# Changing the side chains of a minibinder against uridine/cytidine kinase

The target is uridine/cytidine kinase from *Roseibium alexandrii*.

Target sequence: MLVLITGASCSGKTSFARNLSAVQPYQLDLYDGVETLLPELETRHPDAEGSVVIEGLLSGSVSASRELIERCDCVIVLQTPITIRLLRSLRRDGISGWIRFIRNEFAWSRYCAPLLKPSETTVPIRHVSWQPERVGPA

Starting binder sequence: MRFREISEAEARRRIAEARREGRPLFTVRDNNGNLIIFIFPPDGTSPVFPIIYEDNGKVYYIPPRRQ

In silico complex, binder last:
């Protein structure tokens, strides 16, 4: 099973993804666009078995991002109020966090979110508000 | 399609079976209060998991990939 965990900056993508995978999730931030991830997925998952969790912001070519989405069995879009996400960004990165936050909000709204509209794919897309501390330490 | 509609009775049977087999469950709600349930393997070492979810009063099942 292939699951993409995505959402705007500081929505809790990494924390959610760790609840779904006994192994390290693939982190899109470590790849130079989705097109550099796709060959690795084909190499490491040549059979139909197993679960793969990918987390992060879509980037790179539109066609590669569409291919990744279409390979997924489910896409989880984490939705957290912008005020909470901004506070998390400032807490993590200090004052310079607001510049990165705005850049990532633009990338989300202009690139990522349009690819995830129900009219763009038949893959199940689920919008979830999630707070790691409410799931518990377990 | 890699997902199919199932009855509430089938969903309950699959959840009850998973619990009898000692399979961990991870449950979240979407923005409309619909449940999303991830069912994990008993040993937790292989992340092969089906998904059961609600949408608009219907229940759906996403099977794990075979082989």
């Amino acid at each position: 099973m292939l699951v993409l965990i995505t959402g705007a900056s500081c929505s809790g993508k990494t924390s959610f993804a760790r609840n779904l995978s006994a192994v390290q999730p693939y982190q899109l931030d470590l790849y130079d666009g989705v097109e550099t991830l796709l060959p690795e997925l084909e190499t490491r998952h040549p059979d139909a078995e197993g679960s793969v969790v990918i987390e992060g912001l879509l980037s790179g070519s539109v066609s590669a991002s569409r291919e990744l989405i279409e390979r997924c069995d489910c896409v989880i879009v984490l939705q957290t109020p912008i005020t909470i996400r901004l506070l998390r960004s400032l807490r993590r990165d200090g004052i310079s966090g607001w510049i990165r936050f705005i850049r990532n909000e633009f990338a989300w709204s202009r690139y990522c979110a349009p690819l995830l509209k129900p009219s763009e794919t038949t893959v199940p897309i689920r919008h979830v508000s999630w707070q790691p501390e409410r799931v518990g330490p377990a | 399609m890699r997902f199919r509609e199932i009855s509430e009775a089938e969903a309950r049977r699959r959840i009850a079976e998973a619990r009898r087999e000692g399979r961990p469950l991870f449950t979240v709600r979407d923005n409309n209060g619909n449940l999303i349930i991830f069912i994990f393997p008993p040993d937790g070492t292989s992340p092969v998991f089906p998904i059961i979810y609600e949408d608009n009063g219907k229940v759906y099942y996403i099977p794990p990939r075979r082989q």

All structures and binding effects here are computed, not measured.

## Aspartate 30 to glutamine

Changing binder aspartate 30 to glutamine is likely neutral for binding, relative to the starting design. Asp30, on the first strand, forms a salt bridge with target Arg126. Gln30 only packs against that arginine, which also loses a hydrogen bond to the backbone of binder Glu54. The packing may offset these losses. The change is not kept.

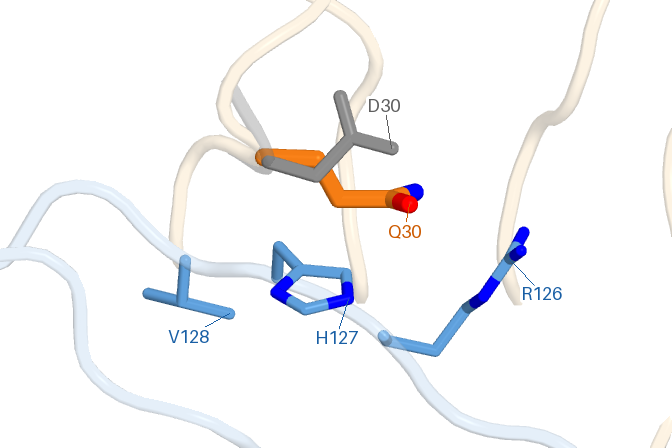
Aspartate 30 to glutamine, with the old side chain gray, the new one orange, and target Arg126, His127 and Val128 blue. Dashes in these pictures mark polar contacts in a single prediction; only those that persist from model to model count as bonds in the text.

## Glutamine 67 to asparagine

For the glutamine 67 to asparagine variant, predicted binding stays about the same. The binder's last residue grazes target Ala48 and Glu49, and the shorter amide grazes only Glu49, so little seems to be at stake. The starting design stays.

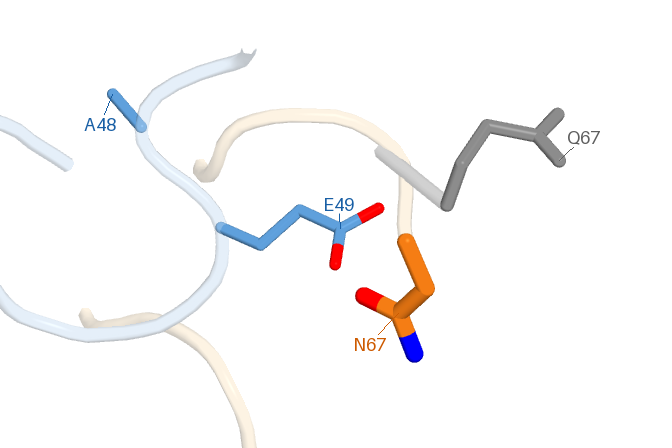
Glutamine 67 to asparagine beside target Ala48 and Glu49.

## Aspartate 30 to glutamine and proline 47 to histidine

With aspartate 30 to glutamine and proline 47 to histidine in place, the binder is predicted to outperform the starting design. Gln30 now both packs against and hydrogen bonds to target Arg126. In a binder loop, Pro47's backbone hydrogen bonds to target Ser51 give way to His47's faint contact with Gly50 and Ser51.

Binder Arg29 gains a backbone hydrogen bond with target Ser129, while binder Asn31 and Glu54 lose hydrogen bonds to target Gln79 and Arg126, respectively. Gln30 alone is neutral, so the gain may come from His47 or from the combination. Both are carried forward.

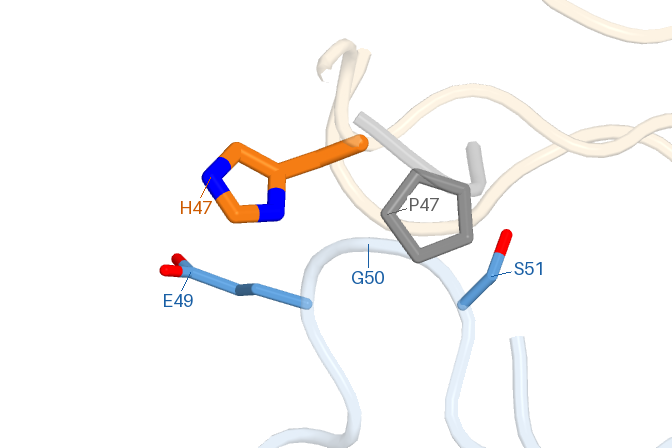
Proline 47 to histidine near target Glu49, Gly50 and Ser51, with the old binder laid onto the new pose.

## Phenylalanine 38 to tyrosine

Phenylalanine 38 to tyrosine, compared with the best design so far, is predicted to reduce affinity sharply. Phe38, on the second strand, rests against target Phe16 and Leu20. The variant has no reliable bound structure, but burying a hydroxyl in this greasy patch is a plausible cost. Phe38 stays.

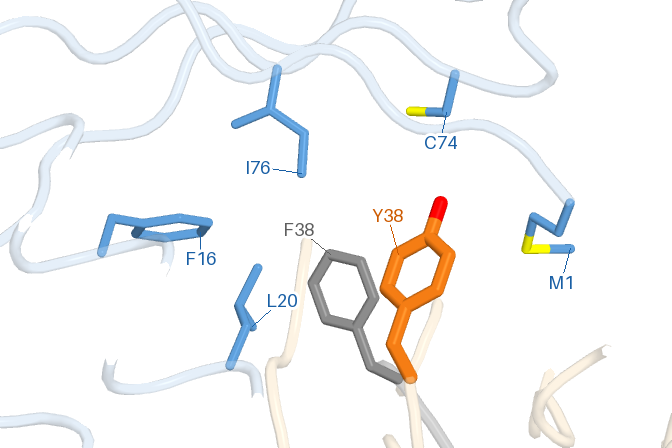
Phenylalanine 38 to tyrosine, with target residues including Phe16 and Leu20.

## Arginine 2 to tyrosine and histidine 47 to threonine

For the variant combining arginine 2 to tyrosine with histidine 47 to threonine, expected affinity falls steeply. Both loop residues make only slight contact beforehand, Arg2 with target Asp73 and His47 with target Gly50 and Ser51. The variant cannot be placed with confidence, and those contacts do not explain the drop. Neither change is kept.

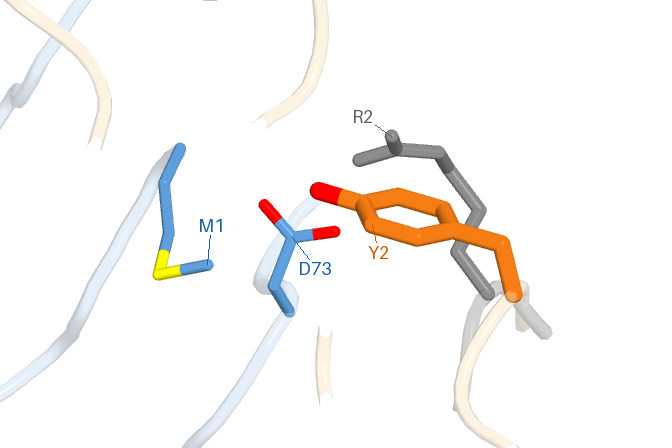
Arginine 2 to tyrosine near target Met1 and Asp73, with the variant laid onto the earlier design's pose.

## Isoleucine 36 to leucine and isoleucine 51 to proline

For predicted binding, changing isoleucine 36 to leucine and isoleucine 51 to proline is highly detrimental. Ile36, on the second strand, contacts target Arg126, and Ile51, on the third, contacts target Met1. No convincing complex emerges, and the pair is dropped. Proline lacks a backbone NH and could disrupt the strand, though the leucine may contribute too.

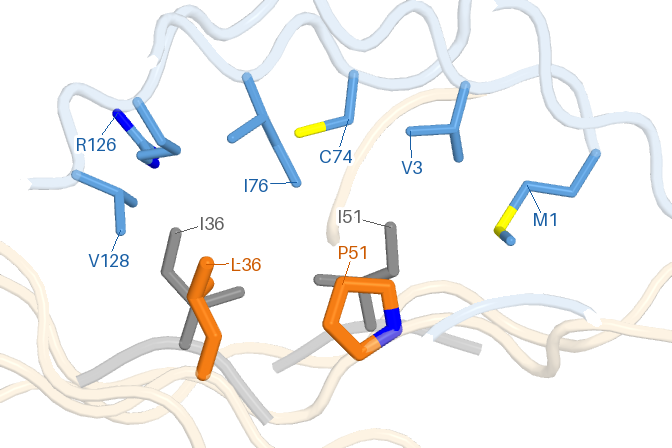
Isoleucine 51 to proline and isoleucine 36 to leucine, with target residues including Met1, Cys74 and Arg126.

## Glutamine 30 to leucine

Glutamine 30 to leucine is likely very detrimental to binding, relative to the best design so far. Gln30 hydrogen bonds to target Arg126, which a leucine side chain cannot do. The new contacts are uncertain, but aspartate and glutamine both offer the arginine an oxygen, suggesting that it prefers a polar partner here. Gln30 stays.

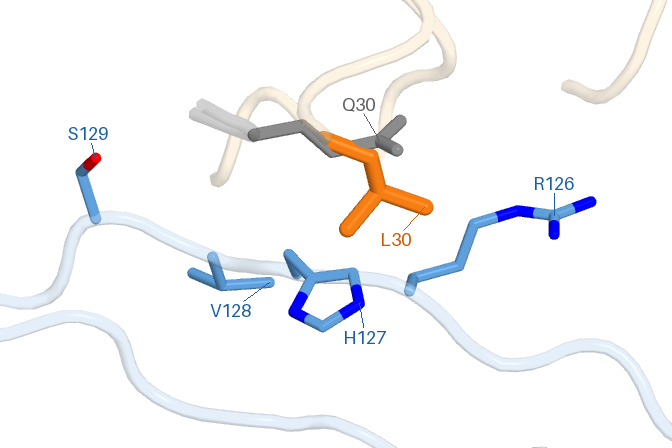
Glutamine 30 to leucine beside target Arg126 through Ser129.

## Phenylalanine 49 to proline

For the phenylalanine 49 to proline variant, modelled binding deteriorates severely. Phe49 reaches from a loop to target Met1, Val3, Leu20 and Ser51. Proline removes the aromatic ring and constrains the backbone, which may distort that loop, although there is no trustworthy pose to check. The change is discarded.

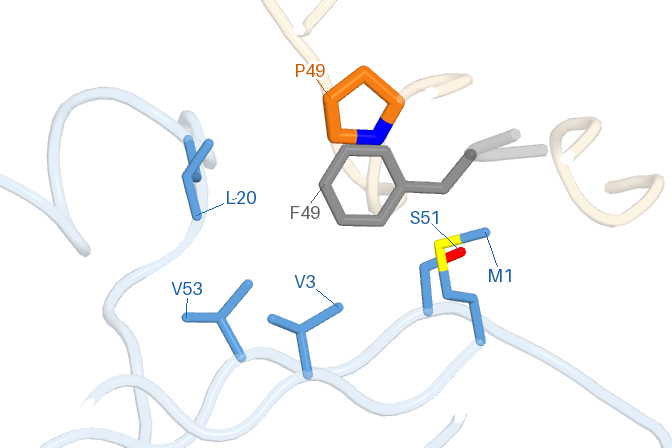
Phenylalanine 49 to proline, with target Met1, Val3, Leu20, Ser51 and Val53.

## Phenylalanine 40 to tyrosine

With phenylalanine 40 to tyrosine in place, the binder is expected to roughly match the best design so far. This loop residue keeps its packing against target Leu20 and adds a hydrogen bond to that residue's backbone. Binder Arg29 gains a hydrogen bond to target Ser129 as binder Asn31 loses one, and binder Phe26 and Phe38 lose packing with target Trp130 and Phe16, respectively. The effects seem to cancel, and Phe40 stays.

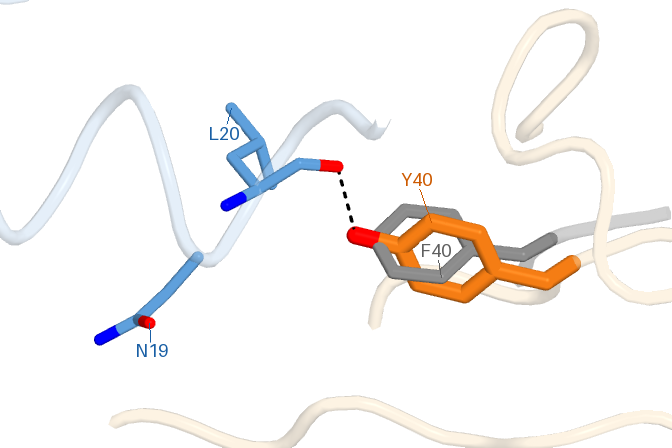
Phenylalanine 40 to tyrosine beside target Asn19 and Leu20.

## Histidine 47 to proline and phenylalanine 49 to alanine

Histidine 47 to proline together with phenylalanine 49 to alanine is predicted to preserve affinity. Ala49 gives up the ring's broad packing and only brushes target Met1 and Ser51. However, Pro47 settles against target Ser21 and Ser51, and binder Val48 reaches target Leu20.

The loop apparently compensates, hinting that proline's trouble at position 49 involves the backbone as well as the missing ring. Neither change is carried forward.

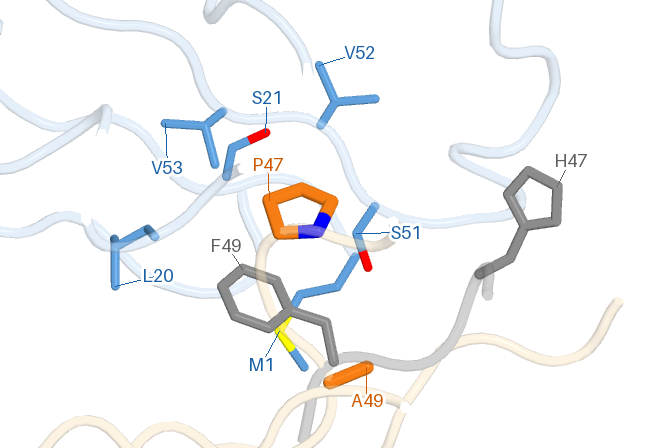
Histidine 47 to proline and phenylalanine 49 to alanine near target Met1, Leu20, Ser21 and Ser51, with the old binder laid onto the new pose.

## Histidine 47 to leucine

For the histidine 47 to leucine variant, computed affinity falls far below that of the best design so far. His47 only skims target Gly50 and Ser51, and the variant's placement is unresolved, so the contacts leave this sensitivity unexplained. His47 stays.

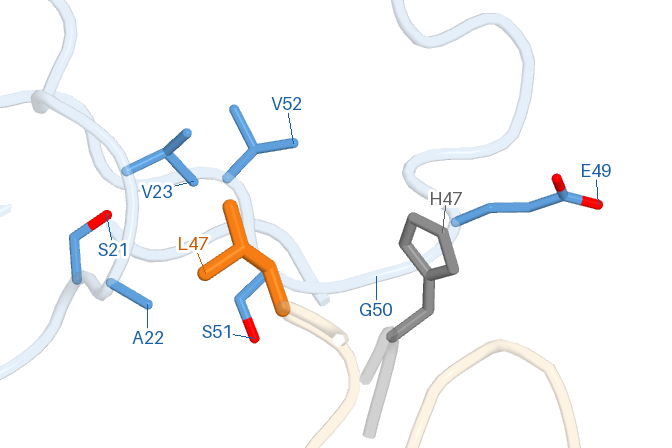
Histidine 47 to leucine near target Ser21, Gly50 and Ser51, with the variant laid onto the earlier design's pose.

## Isoleucine 62 to valine

For modelled binding, isoleucine 62 to valine is strongly detrimental. Ile62, on the fourth strand, fits against target Met1, Asp73 and Cys74. Valine is one carbon smaller and may underfill that space, though no dependable structure shows this. Ile62 is retained.

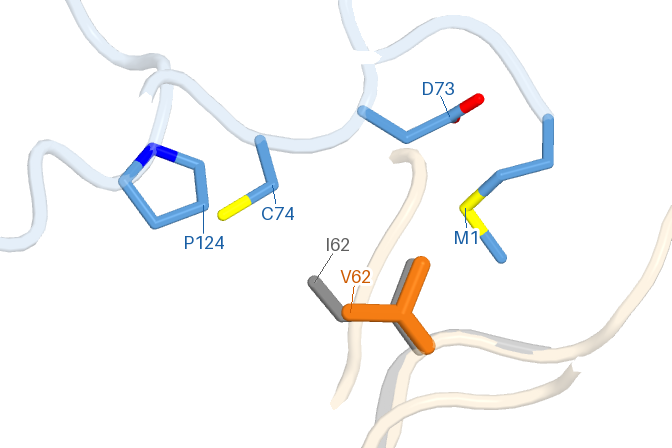
Isoleucine 62 to valine, with target Met1, Asp73, Cys74 and Pro124.

## Arginine 2 to lysine

Arginine 2 to lysine is likely detrimental to binding, relative to the best design so far. Arg2 lightly touches target Asp73, whereas Lys2 hydrogen bonds to the backbone of target Cys72. Keeping the charge and adding a bond is apparently not enough, and the contacts do not show why. Arg2 stays.

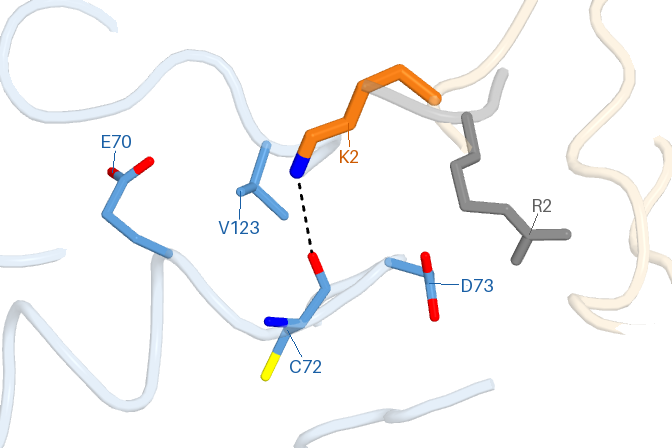
Arginine 2 to lysine, with target Glu70, Cys72, Asp73 and Val123.

## Phenylalanine 3 to serine and phenylalanine 38 to tyrosine

For the variant with phenylalanine 3 to serine and phenylalanine 38 to tyrosine, binding probably deteriorates greatly. Phe3, in the N-terminal loop, leans on target Pro124, while Phe38 meets target Phe16 and Leu20. The variant finds no well-defined pose and is dropped. Tyr38 alone already causes a large predicted loss, so this says little about Ser3.

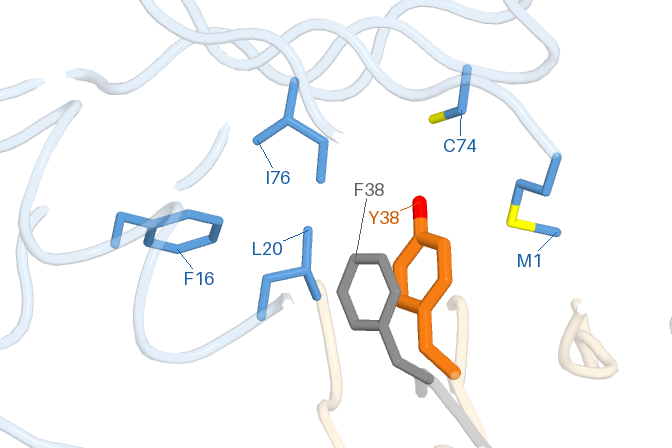
Phenylalanine 38 to tyrosine, with target Met1, Phe16, Leu20, Cys74 and Ile76.

## Arginine 29 to phenylalanine and glutamate 54 to arginine

With arginine 29 to phenylalanine and glutamate 54 to arginine in place, the binder is predicted to underperform the best design so far by a wide margin. Arg29, on the first strand, pairs its backbone with target Ser129, and Glu54, on the third, just reaches target Arg126. Arg54 might repel that arginine, but the new pose is unreliable and neither change is tested alone. Both are discarded.

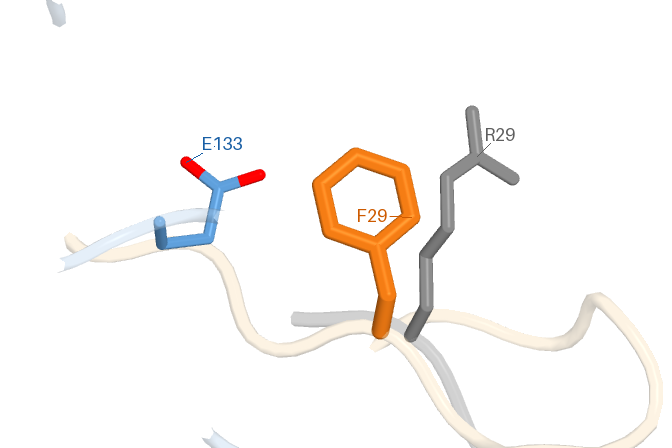
Arginine 29 to phenylalanine, with target Glu133.

## Asparagine 31 to histidine

Asparagine 31 to histidine, compared with the best design so far, is predicted to reduce affinity drastically. In a binder loop, His31 keeps Asn31's packing against target Gln79 and His127 and its backbone pairing with His127, but loses the hydrogen bonds to target Ser129. That loss need not be the cause, since the larger, polar ring may simply fit poorly. The change is not kept.

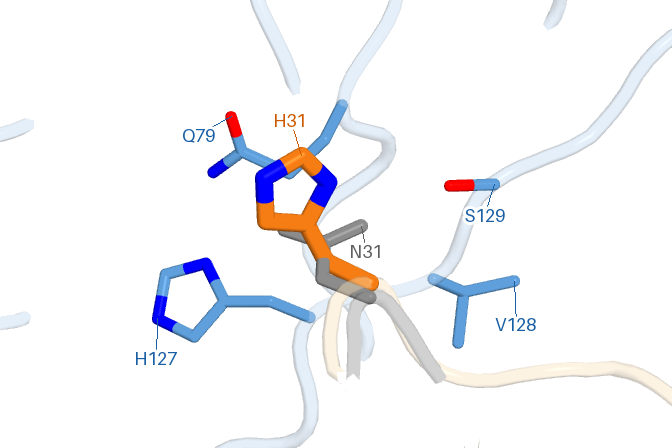
Asparagine 31 to histidine, with target Gln79, His127, Val128 and Ser129.

## Valine 48 to aspartate and isoleucine 51 to lysine

For the variant combining valine 48 to aspartate with isoleucine 51 to lysine, predicted affinity falls a long way relative to the best design so far. Val48, in a loop, sits at the edge of target Gly50 and Ser51, while Ile51, on the third strand, lies against target Met1. The variant's bound position is too uncertain to read new contacts from. A charged lysine may be a poor neighbor for the nonpolar methionine, but the aspartate could also be responsible. Neither change is kept.

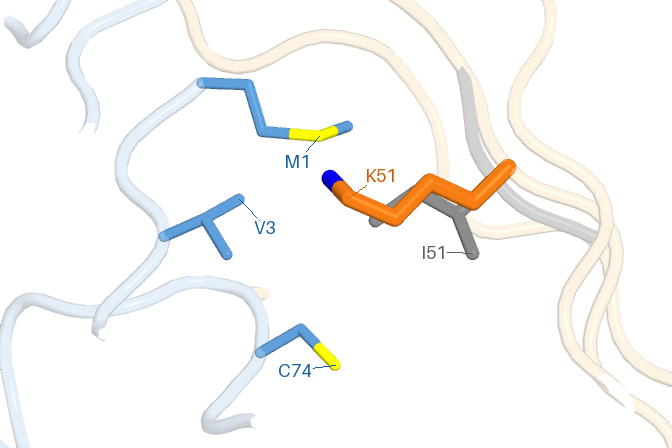
Isoleucine 51 to lysine near target Met1, Val3 and Cys74, with the variant laid onto the earlier design's pose.

## Asparagine 31 to valine

For predicted binding, asparagine 31 to valine is beneficial. Like histidine, valine keeps the contacts with target Gln79 and His127 and loses the bonds to Ser129, so contacts alone cannot explain the opposite outcomes. A compact, beta-branched residue may better support the extended backbone that pairs with target His127. Val31 is carried forward.

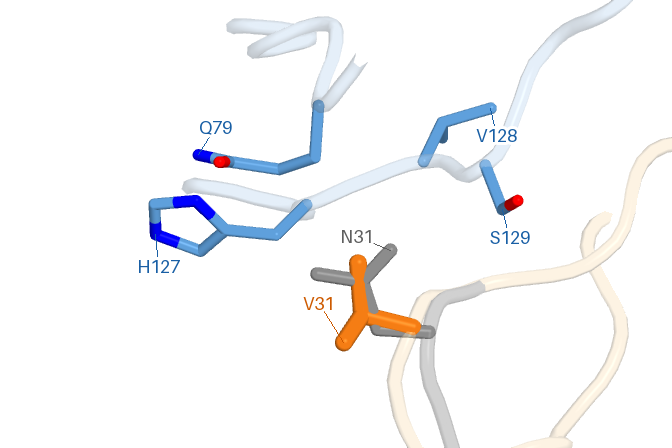
Asparagine 31 to valine, with target Gln79, His127, Val128 and Ser129.

## Proline 50 to aspartate

Proline 50 to aspartate is likely beneficial for binding, relative to the best design so far. Both residues, on the third strand, hardly reach target Met1. The gains appear elsewhere, as binder His47, Ile62 and Gln67 pack against target Ser21, Asp73 and Glu49, respectively. Releasing the proline's backbone constraint may let the binder settle more closely. Asp50 is kept.

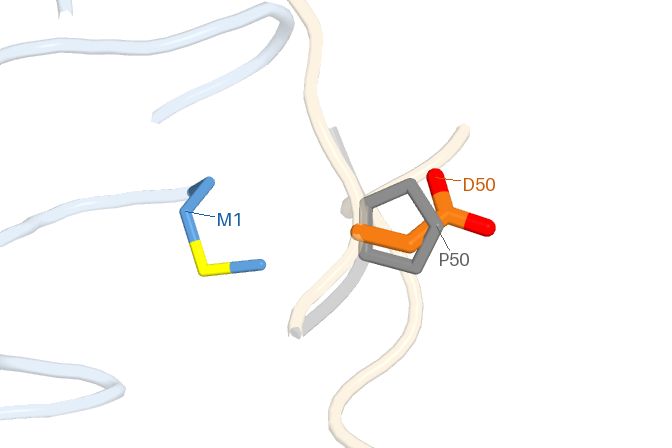
Proline 50 to aspartate beside target Met1.

## The resulting design

The best design overall combines aspartate 30 to glutamine, asparagine 31 to valine, proline 47 to histidine and proline 50 to aspartate. It is predicted to bind far better than the start, and its interface is modelled with confidence.

Final binder sequence: MRFREISEAEARRRIAEARREGRPLFTVRQVNGNLIIFIFPPDGTSHVFDIIYEDNGKVYYIPPRRQ

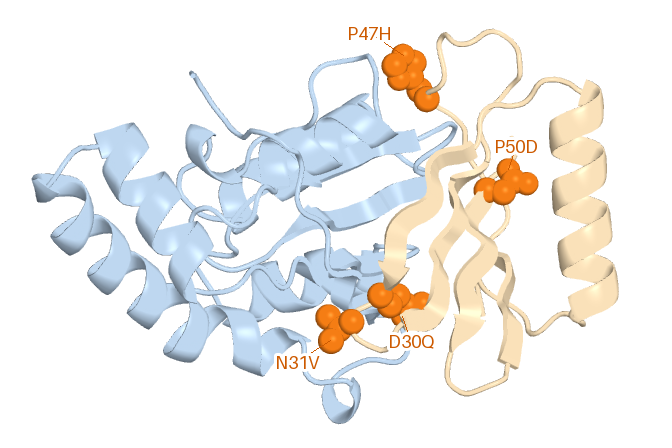
The final complex, with the target pale blue, the binder pale orange and the side chains that differ from the start as orange spheres.

## What this target wants from a binder

The predictions favor a hydrophobic center. Binder Phe26, Val28, Phe38 and Phe40 cover the patch around target Phe16 and Leu20, while binder Phe49, Ile51 and Ile62 surround target Met1. Position 38 prefers phenylalanine to tyrosine, whereas position 40 accepts either, and position 62 prefers isoleucine to the smaller valine.

Along target Arg126 to Ser129, they favor backbone pairing through binder positions 29 and 31, a hydrogen bond acceptor at 30, and compact valine at 31. Salt bridges complete the modelled interface, from binder Asp55 to target Arg126 and from binder Arg2 and Arg65 to target Asp73.

They also favor histidine at binder position 47, alongside Gln30, and aspartate over proline at 50. The single changes they advise against are lysine at 2, leucine at 30 or 47, histidine at 31, tyrosine at 38, proline at 49 and valine at 62. Proline and lysine at 51 also look risky, though each is tested only alongside another change.